Binder edits at the surface of a CENP-V/GFA domain

The target is a CENP-V/GFA domain-containing protein from the Sordariomycetes fungi, and the sequence shown may represent a single domain of it. The binding site spans strands, helices and loops, with aromatic, aliphatic and cysteine side chains accompanied by lysines and an arginine. The binder is a three-helix miniprotein of 67 residues.

Target sequence: MSSSEDSKPSETYQCGCHCGYIKFSMTISPPLTGQPAAADGSTGNYKVTECNCSACARFGYLLVYPPATAVTWSPGHRERCAEYEFNTKSKDQLFCPKCGASLGIDFRAGREPHTYGISARTIYGINLDDLTLKKLDGIKKISPAGDLSGNWWDEEKQEMK

Starting binder sequence: QHYPARAKTPEEFAELSRQAMAFAAELKAGPDFDPVRDLAALLNILDQAVVLEELEELERQIRAVFQ

All structures here are predicted, and the binding outcomes come from scoring their interfaces rather than from measurement. Each candidate is made from and compared with the template, the best design up to that point. Residues belong to the binder unless identified as the target's.

The first candidate, G30→E, is predicted to bind better than the starting design. Glycine at this loop position has no stable contact, whereas glutamate forms a salt bridge with target K134. The added charge pair is the likely source of the gain, although A41 also comes to rest against target Y65, and L43 against target R111. This candidate becomes the template.

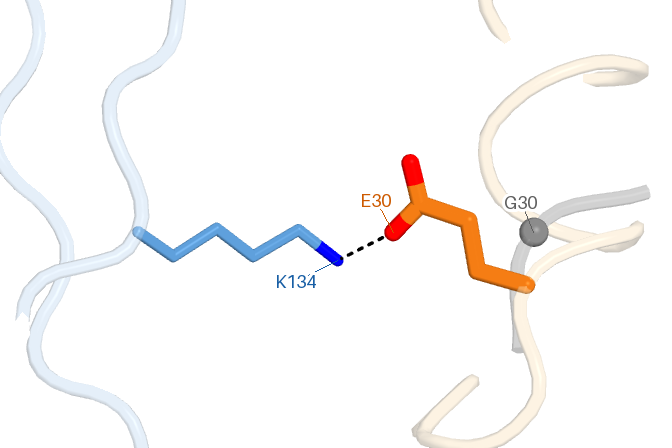
G30→E beside target K134, with the old residue in gray, the new side chain in orange and the target in blue. These views use one predicted model apiece and draw its polar contacts as dashes; the text follows the consensus of the predictions, so the two can differ.

With L27→P/I45→H, predicted affinity is far lower, and the template is unchanged. In the template, L27 in helix 1 only grazes target K134 and L136, while I45 in helix 2 nestles against target C51, G138 and I142. The candidate cannot be placed reliably on the target, so its contacts are unknown. Proline may disrupt the helix, and the polar histidine ring may fit poorly in a largely nonpolar patch, but these effects cannot be separated.

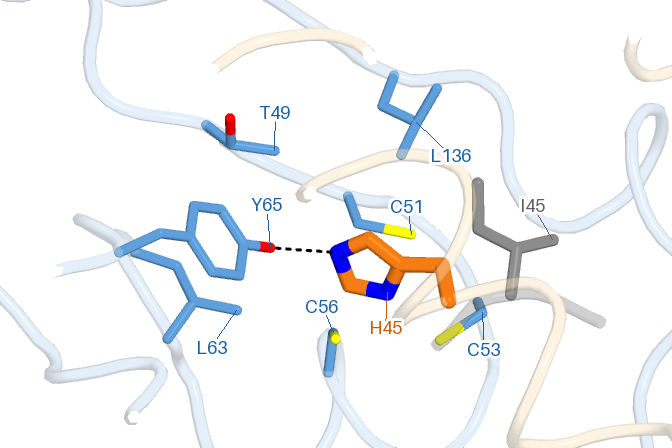
I45→H among target T49, C51, C53, Y65 and L136.

D32→E/D47→S scores about level with the template and is not kept. In the loop, E32 still lies against target K47 and pairs with target K134, but loses the salt bridge to the former. In helix 2, S47 gives up the contacts with target T88 and exchanges a salt bridge to target K91 for a hydrogen bond, while its backbone still bonds to target N87. Enough polar contact seems to survive at both positions.

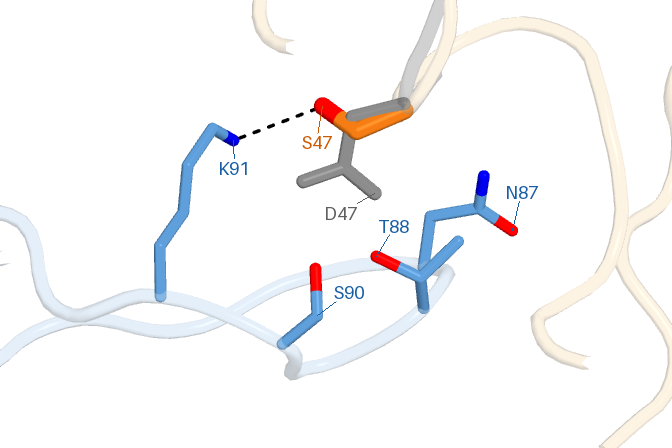
D47→S with target N87, T88, S90 and K91.

L46→W/L55→M makes no clear difference to predicted binding and is set aside. L46 in helix 2 touches target I142, and tryptophan extends this contact to target K141. However, helix 1 loses contacts in the same area, including the salt bridge from E26 to target K141, so the larger ring may simply trade one interaction for another. Position 55 in helix 3 stays marginal to the interface with either side chain.

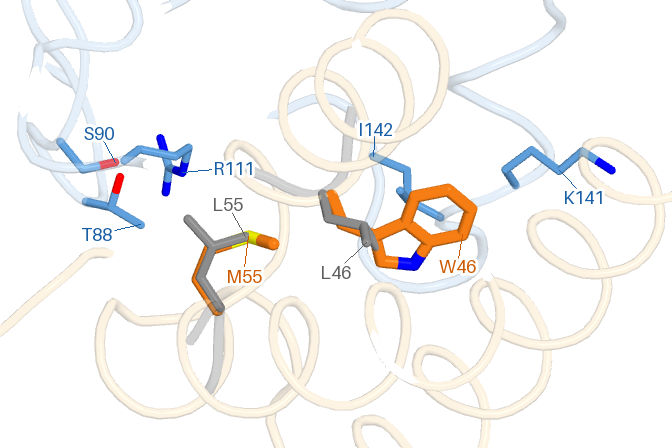
L46→W/L55→M with target T88, S90, R111, K141 and I142.

For A40→L, predicted affinity is essentially unchanged. Alanine in helix 2 already meets the rings of target Y65 and F107, and leucine also reaches target T115. Other contacts rearrange, with L39 gaining target E112 as A41 leaves target Y65 and L43 leaves target R111. The patch appears to have room for a larger nonpolar side chain without a net benefit here, and the template keeps alanine.

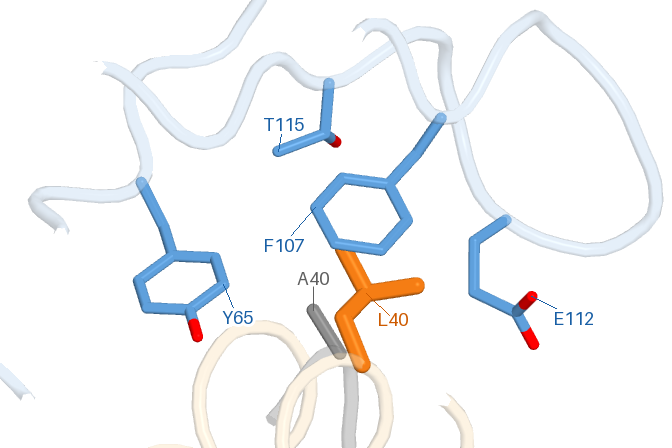
A40→L with target Y65, F107, E112 and T115.

The helix 1 pair Q19→H/A20→E comes out roughly even in the prediction and is not adopted. Q19 lies against target I142 and S143 and hydrogen-bonds to the latter's backbone, while A20 only skims target I142. Both replacements merely brush target K141, and E26 loses its salt bridge to that lysine. A49 gains contact with target I142, but the contacts do not readily explain why the losses cost so little.

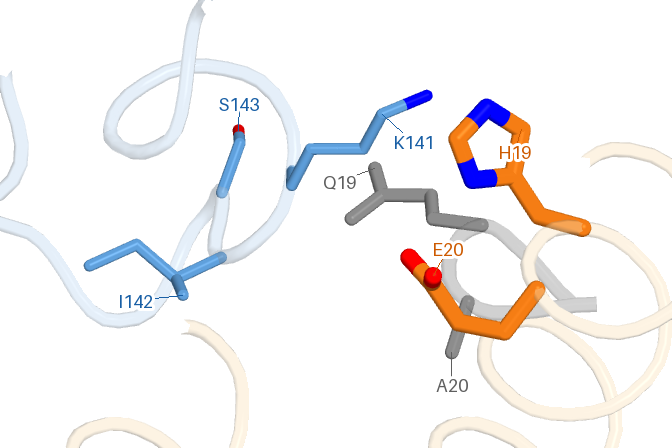
Q19→H/A20→E near target K141, I142 and S143.

D38→L/I45→Y, both in helix 2, is predicted to impair binding severely and is discarded. Leucine cannot make the salt bridge that D38 offers target K134 and finds no lasting partner. Y45 retains target G138 and I142, moves from target C51 to C53, and hydrogen-bonds to the backbone of target I139. The binder also shifts, and Q48 loses its hydrogen bond to target S54. A ring too bulky for this patch could be responsible, as could the missing charge.

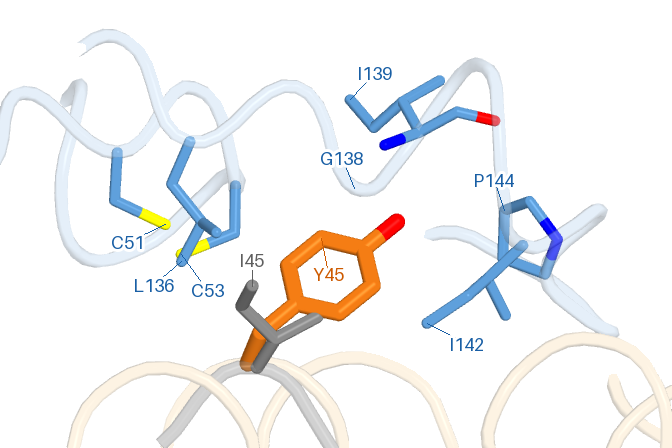
I45→Y with target C51, C53, G138, I139 and I142.

A40→V/E59→K is inferior by the score, so the template stands. Valine preserves alanine's contacts with target Y65 and F107. In helix 3, the charge reversal removes the salt bridge from E59 to target R111, and nearby R63 loses its hydrogen bond to the backbone of target E112. Since position 40 accepts both alanine and leucine, the lysine is the likelier cause, though valine's lower helix propensity may contribute.

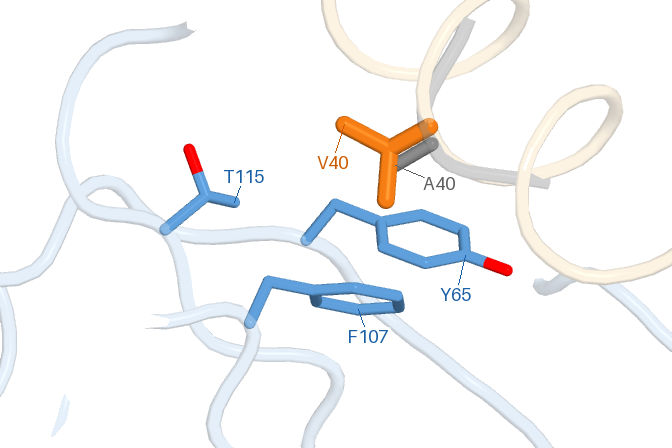
A40→V with target Y65, F107 and T115.

The candidate L16→M/L27→E is predicted to bind about as well as the template and is not retained. Methionine in helix 1 covers target I142 and P144 as leucine does. E27 turns a glancing contact into a salt bridge with target K134, but E30 loses its own bridge to that lysine. The new acid apparently takes over an existing interaction.

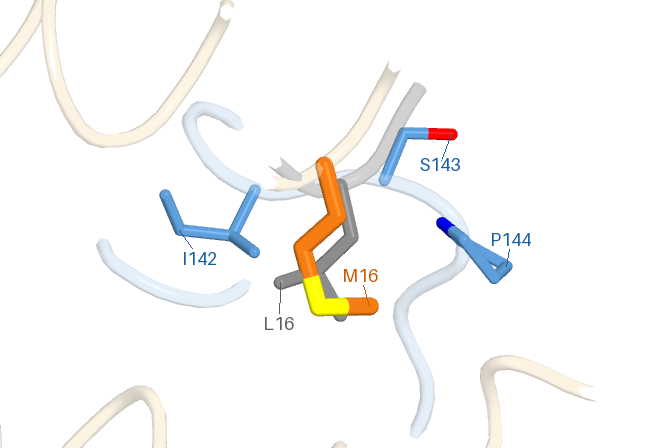
L16→M beside target I142, S143 and P144.

D47→L/L52→A comes out far behind in the prediction and is dropped. In the template, D47 hydrogen-bonds to target T88, pairs with target K91 and bonds through its backbone to target N87, while L52 in helix 3 leans on target T88. No dependable binding geometry emerges for the candidate. Unlike the tolerated serine, leucine at 47 has no side-chain hydrogen bonding to offer this polar loop, which may explain the result together with the reduced bulk at 52.

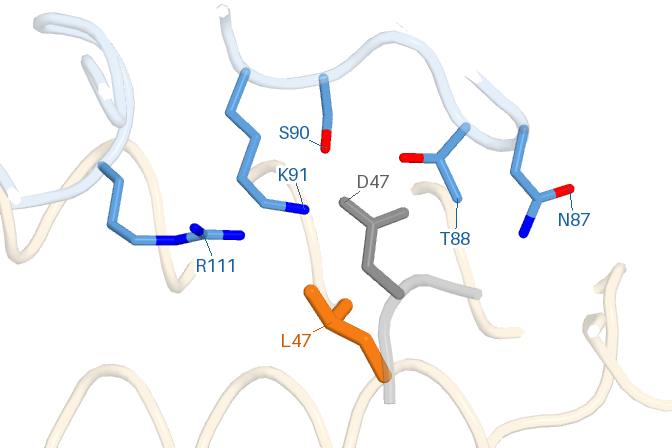
D47→L, superimposed on the template's pose, with target N87, T88, S90, K91 and R111.

D32→N/R37→L is predicted to bind much worse, and neither edit is kept. N32 touches target K47 and K134 and makes a backbone hydrogen bond to the latter, but lacks aspartate's salt bridges to them. L37 in helix 2 keeps arginine's contacts with target Y46 and Y65 and removes a positive charge close to target K134. Any relief from that repulsion seems outweighed, perhaps by the lost charge pairs or by A40 and A41 parting from target F107 and Y65, respectively.

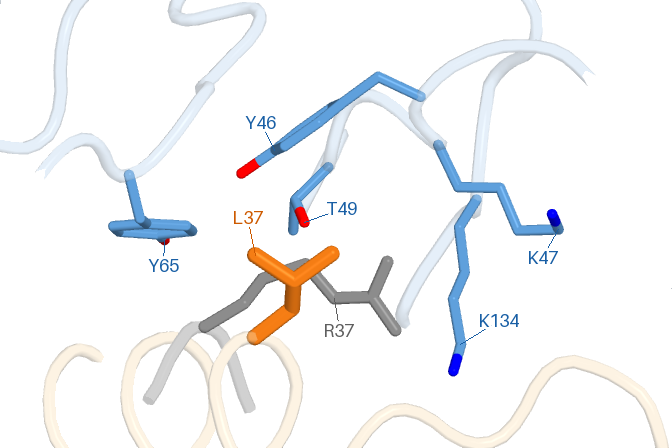
R37→L with target Y46, K47, T49, Y65 and K134.

Predicted affinity is far lower for E30→A/D32→G, which is also rejected. The template's loop acids form salt bridges with target K134 and, through D32, target K47, whereas neither replacement holds a contact. This supports the inference that the lysines favor an acidic partner loop, although glycine may also make the loop more flexible.

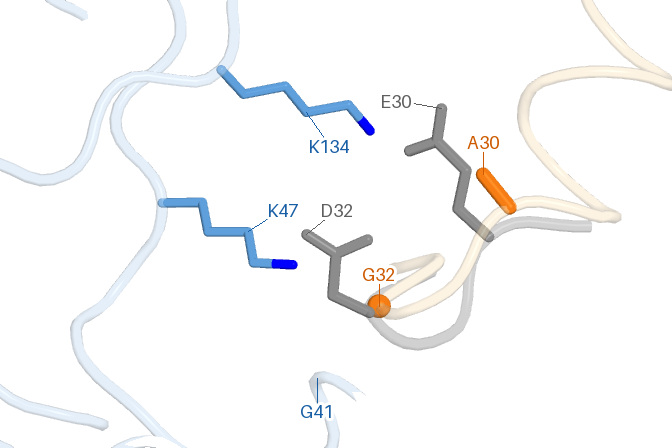
E30→A/D32→G with target G41, K47 and K134.

Q48→E leaves the score about where it was and is not carried forward. At this helix 2 position, glutamate keeps glutamine's hydrogen bond to target S54 and its contact with target F86, and also reaches target W152. Its charge sits close to target D147, so repulsion may offset the added packing.

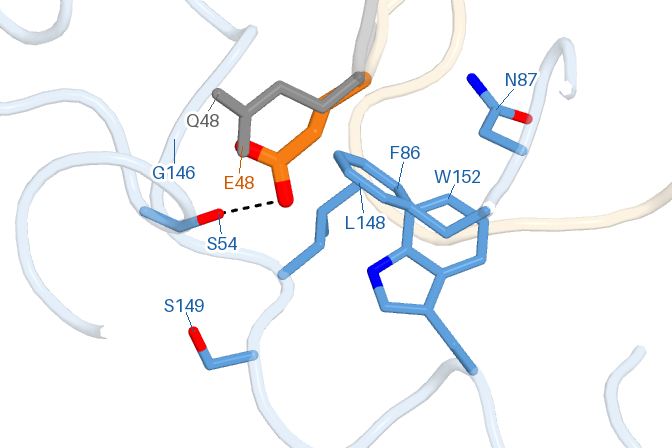
Q48→E with target S54, F86, N87 and W152.

I45→M/A49→Y is predicted to improve binding and becomes the template. Methionine keeps isoleucine's contacts with target C51, G138 and I142 and adds target C53. A turn further along helix 2, tyrosine spans target I142 and A145, where alanine meets only the latter. A flexible nonpolar chain may suit the cysteine patch better than the rings tried at 45, while tyrosine covers more surface, but neither edit is tested alone.

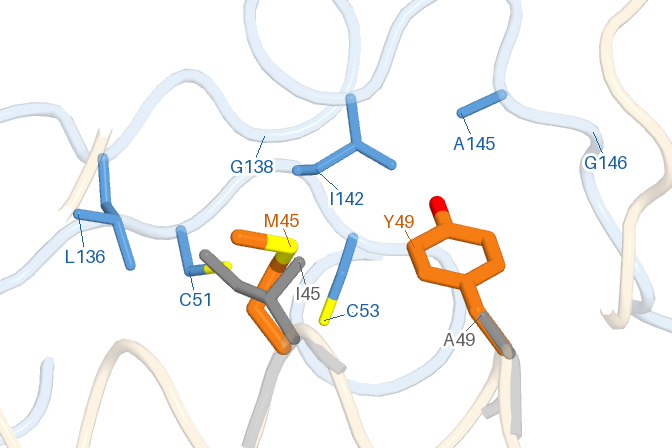
I45→M/A49→Y with target C51, C53, G138, I142 and A145.

Against this template, E59→D/R63→L is neutral in the prediction and is not adopted. The shorter acid in helix 3 still pairs with target R111, suggesting that charge matters more than length at 59. L63 loses arginine's hydrogen bond to the backbone of target E112, with no evident net cost in this pair.

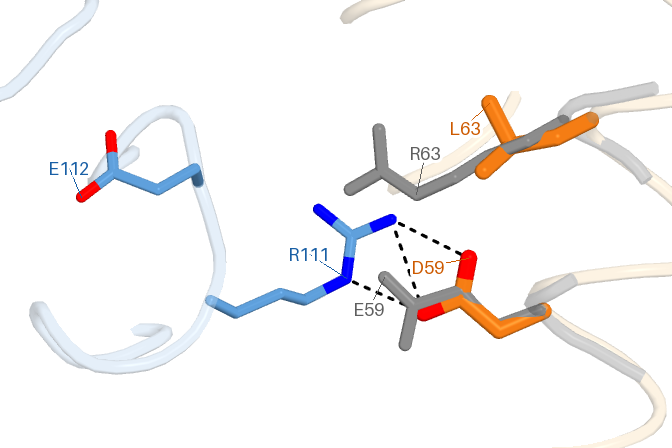
E59→D/R63→L beside target R111 and E112.

The helix 2 edits R37→Q/A41→E come out behind in the prediction, leaving the template in place. Both original residues rest on target Y65. Q37 keeps that contact and adds hydrogen bonds to target T49 and the backbone of target K47, while E41 bonds to target Y65 and presses against target T49, C51 and L136. Partly burying a carboxylate may cost more than these bonds return. F23 and L27 also lose target L136, and D38 replaces E30 in pairing with target K134.

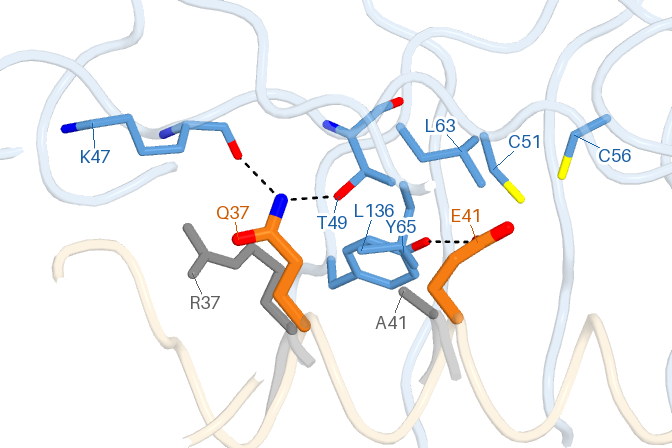
R37→Q/A41→E with target K47, T49, C51, Y65 and L136.

A5→Y has little effect on predicted affinity and is left out. Alanine in the N-terminal loop scarcely reaches target L148, whereas tyrosine lies across target P144, A145 and L148. The contacts do not show why this extra packing brings no gain.

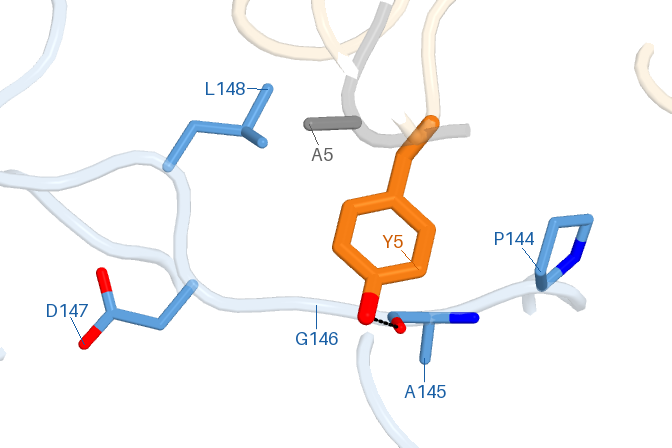
A5→Y with target P144, A145 and L148.

A40→L/Q48→L is superior by the score, and both edits enter the template. L40 again adds target T115 to the contacts with target Y65 and F107. L48 gives up glutamine's hydrogen bond to target S54 and settles against target C53 and F86, whose nonpolar surfaces plausibly suit leucine. The earlier neutral result for A40→L points toward position 48, but it comes from a different template, so the gain belongs to the pair.

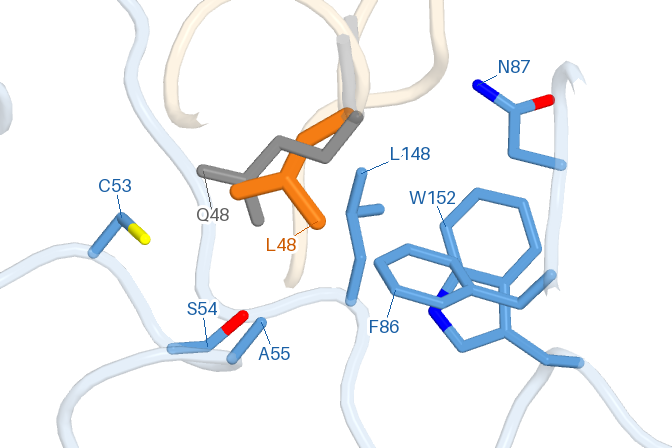
Q48→L with target C53, S54, F86, L148 and W152.

R6→K is predicted to bind much as the template does and is not kept. Neither basic side chain at this loop position makes a persistent contact with the target, consistent with the unchanged outcome.

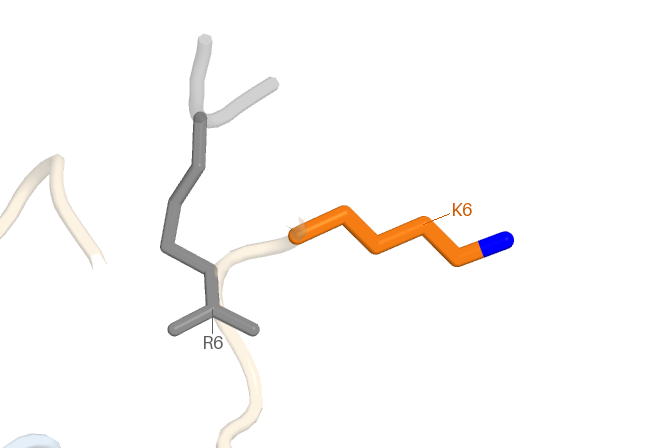
R6→K, with the template superimposed on the candidate's pose and no target residue near enough to draw.

The best design overall carries G30→E/A40→L/I45→M/Q48→L/A49→Y. It is predicted to bind far better than the starting design, and its interface is modelled with confidence.

Final binder sequence: QHYPARAKTPEEFAELSRQAMAFAAELKAEPDFDPVRDLLALLNMLDLYVVLEELEELERQIRAVFQ

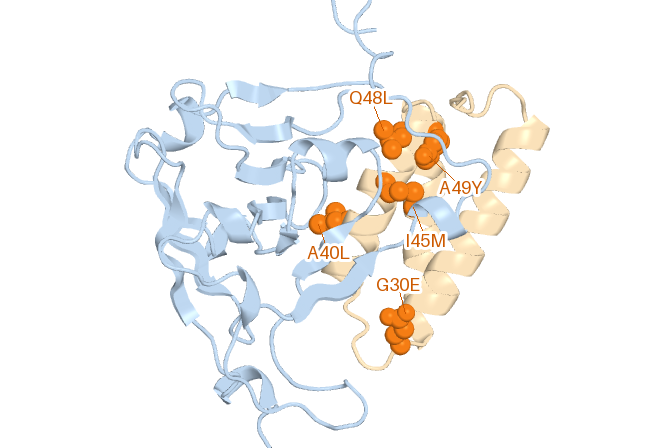
The final complex, with the target in pale blue, the binder in pale orange and side chains that differ from the start as orange spheres.

The predictions favor a largely nonpolar face on helix 2: alanine or leucine at 40 against target Y65 and F107, methionine at 45 against target C51, C53 and I142, leucine at 48 against target C53 and F86, and tyrosine at 49 across target I142, A145 and L148. Helix 1 extends this packing, with L16 on target I142 and F23 and L27 on target L136. Around these contacts, the favored pattern is acids at 30 and 32 facing target K134 and K47, a small hydrogen-bonding residue at 47 by target T88 and K91, and an acid at 59 opposite target R111.

The predictions argue against removing the loop acids, reversing the charge at 59, placing a ring at 45 or proline in helix 1, pressing an acid into the interface at 41, and making 47 nonpolar while trimming 52. Each of these cautions rests on paired edits. Extra bulk at 5 or 46, or another acid competing for target K134, brings no predicted advantage in the candidates tried.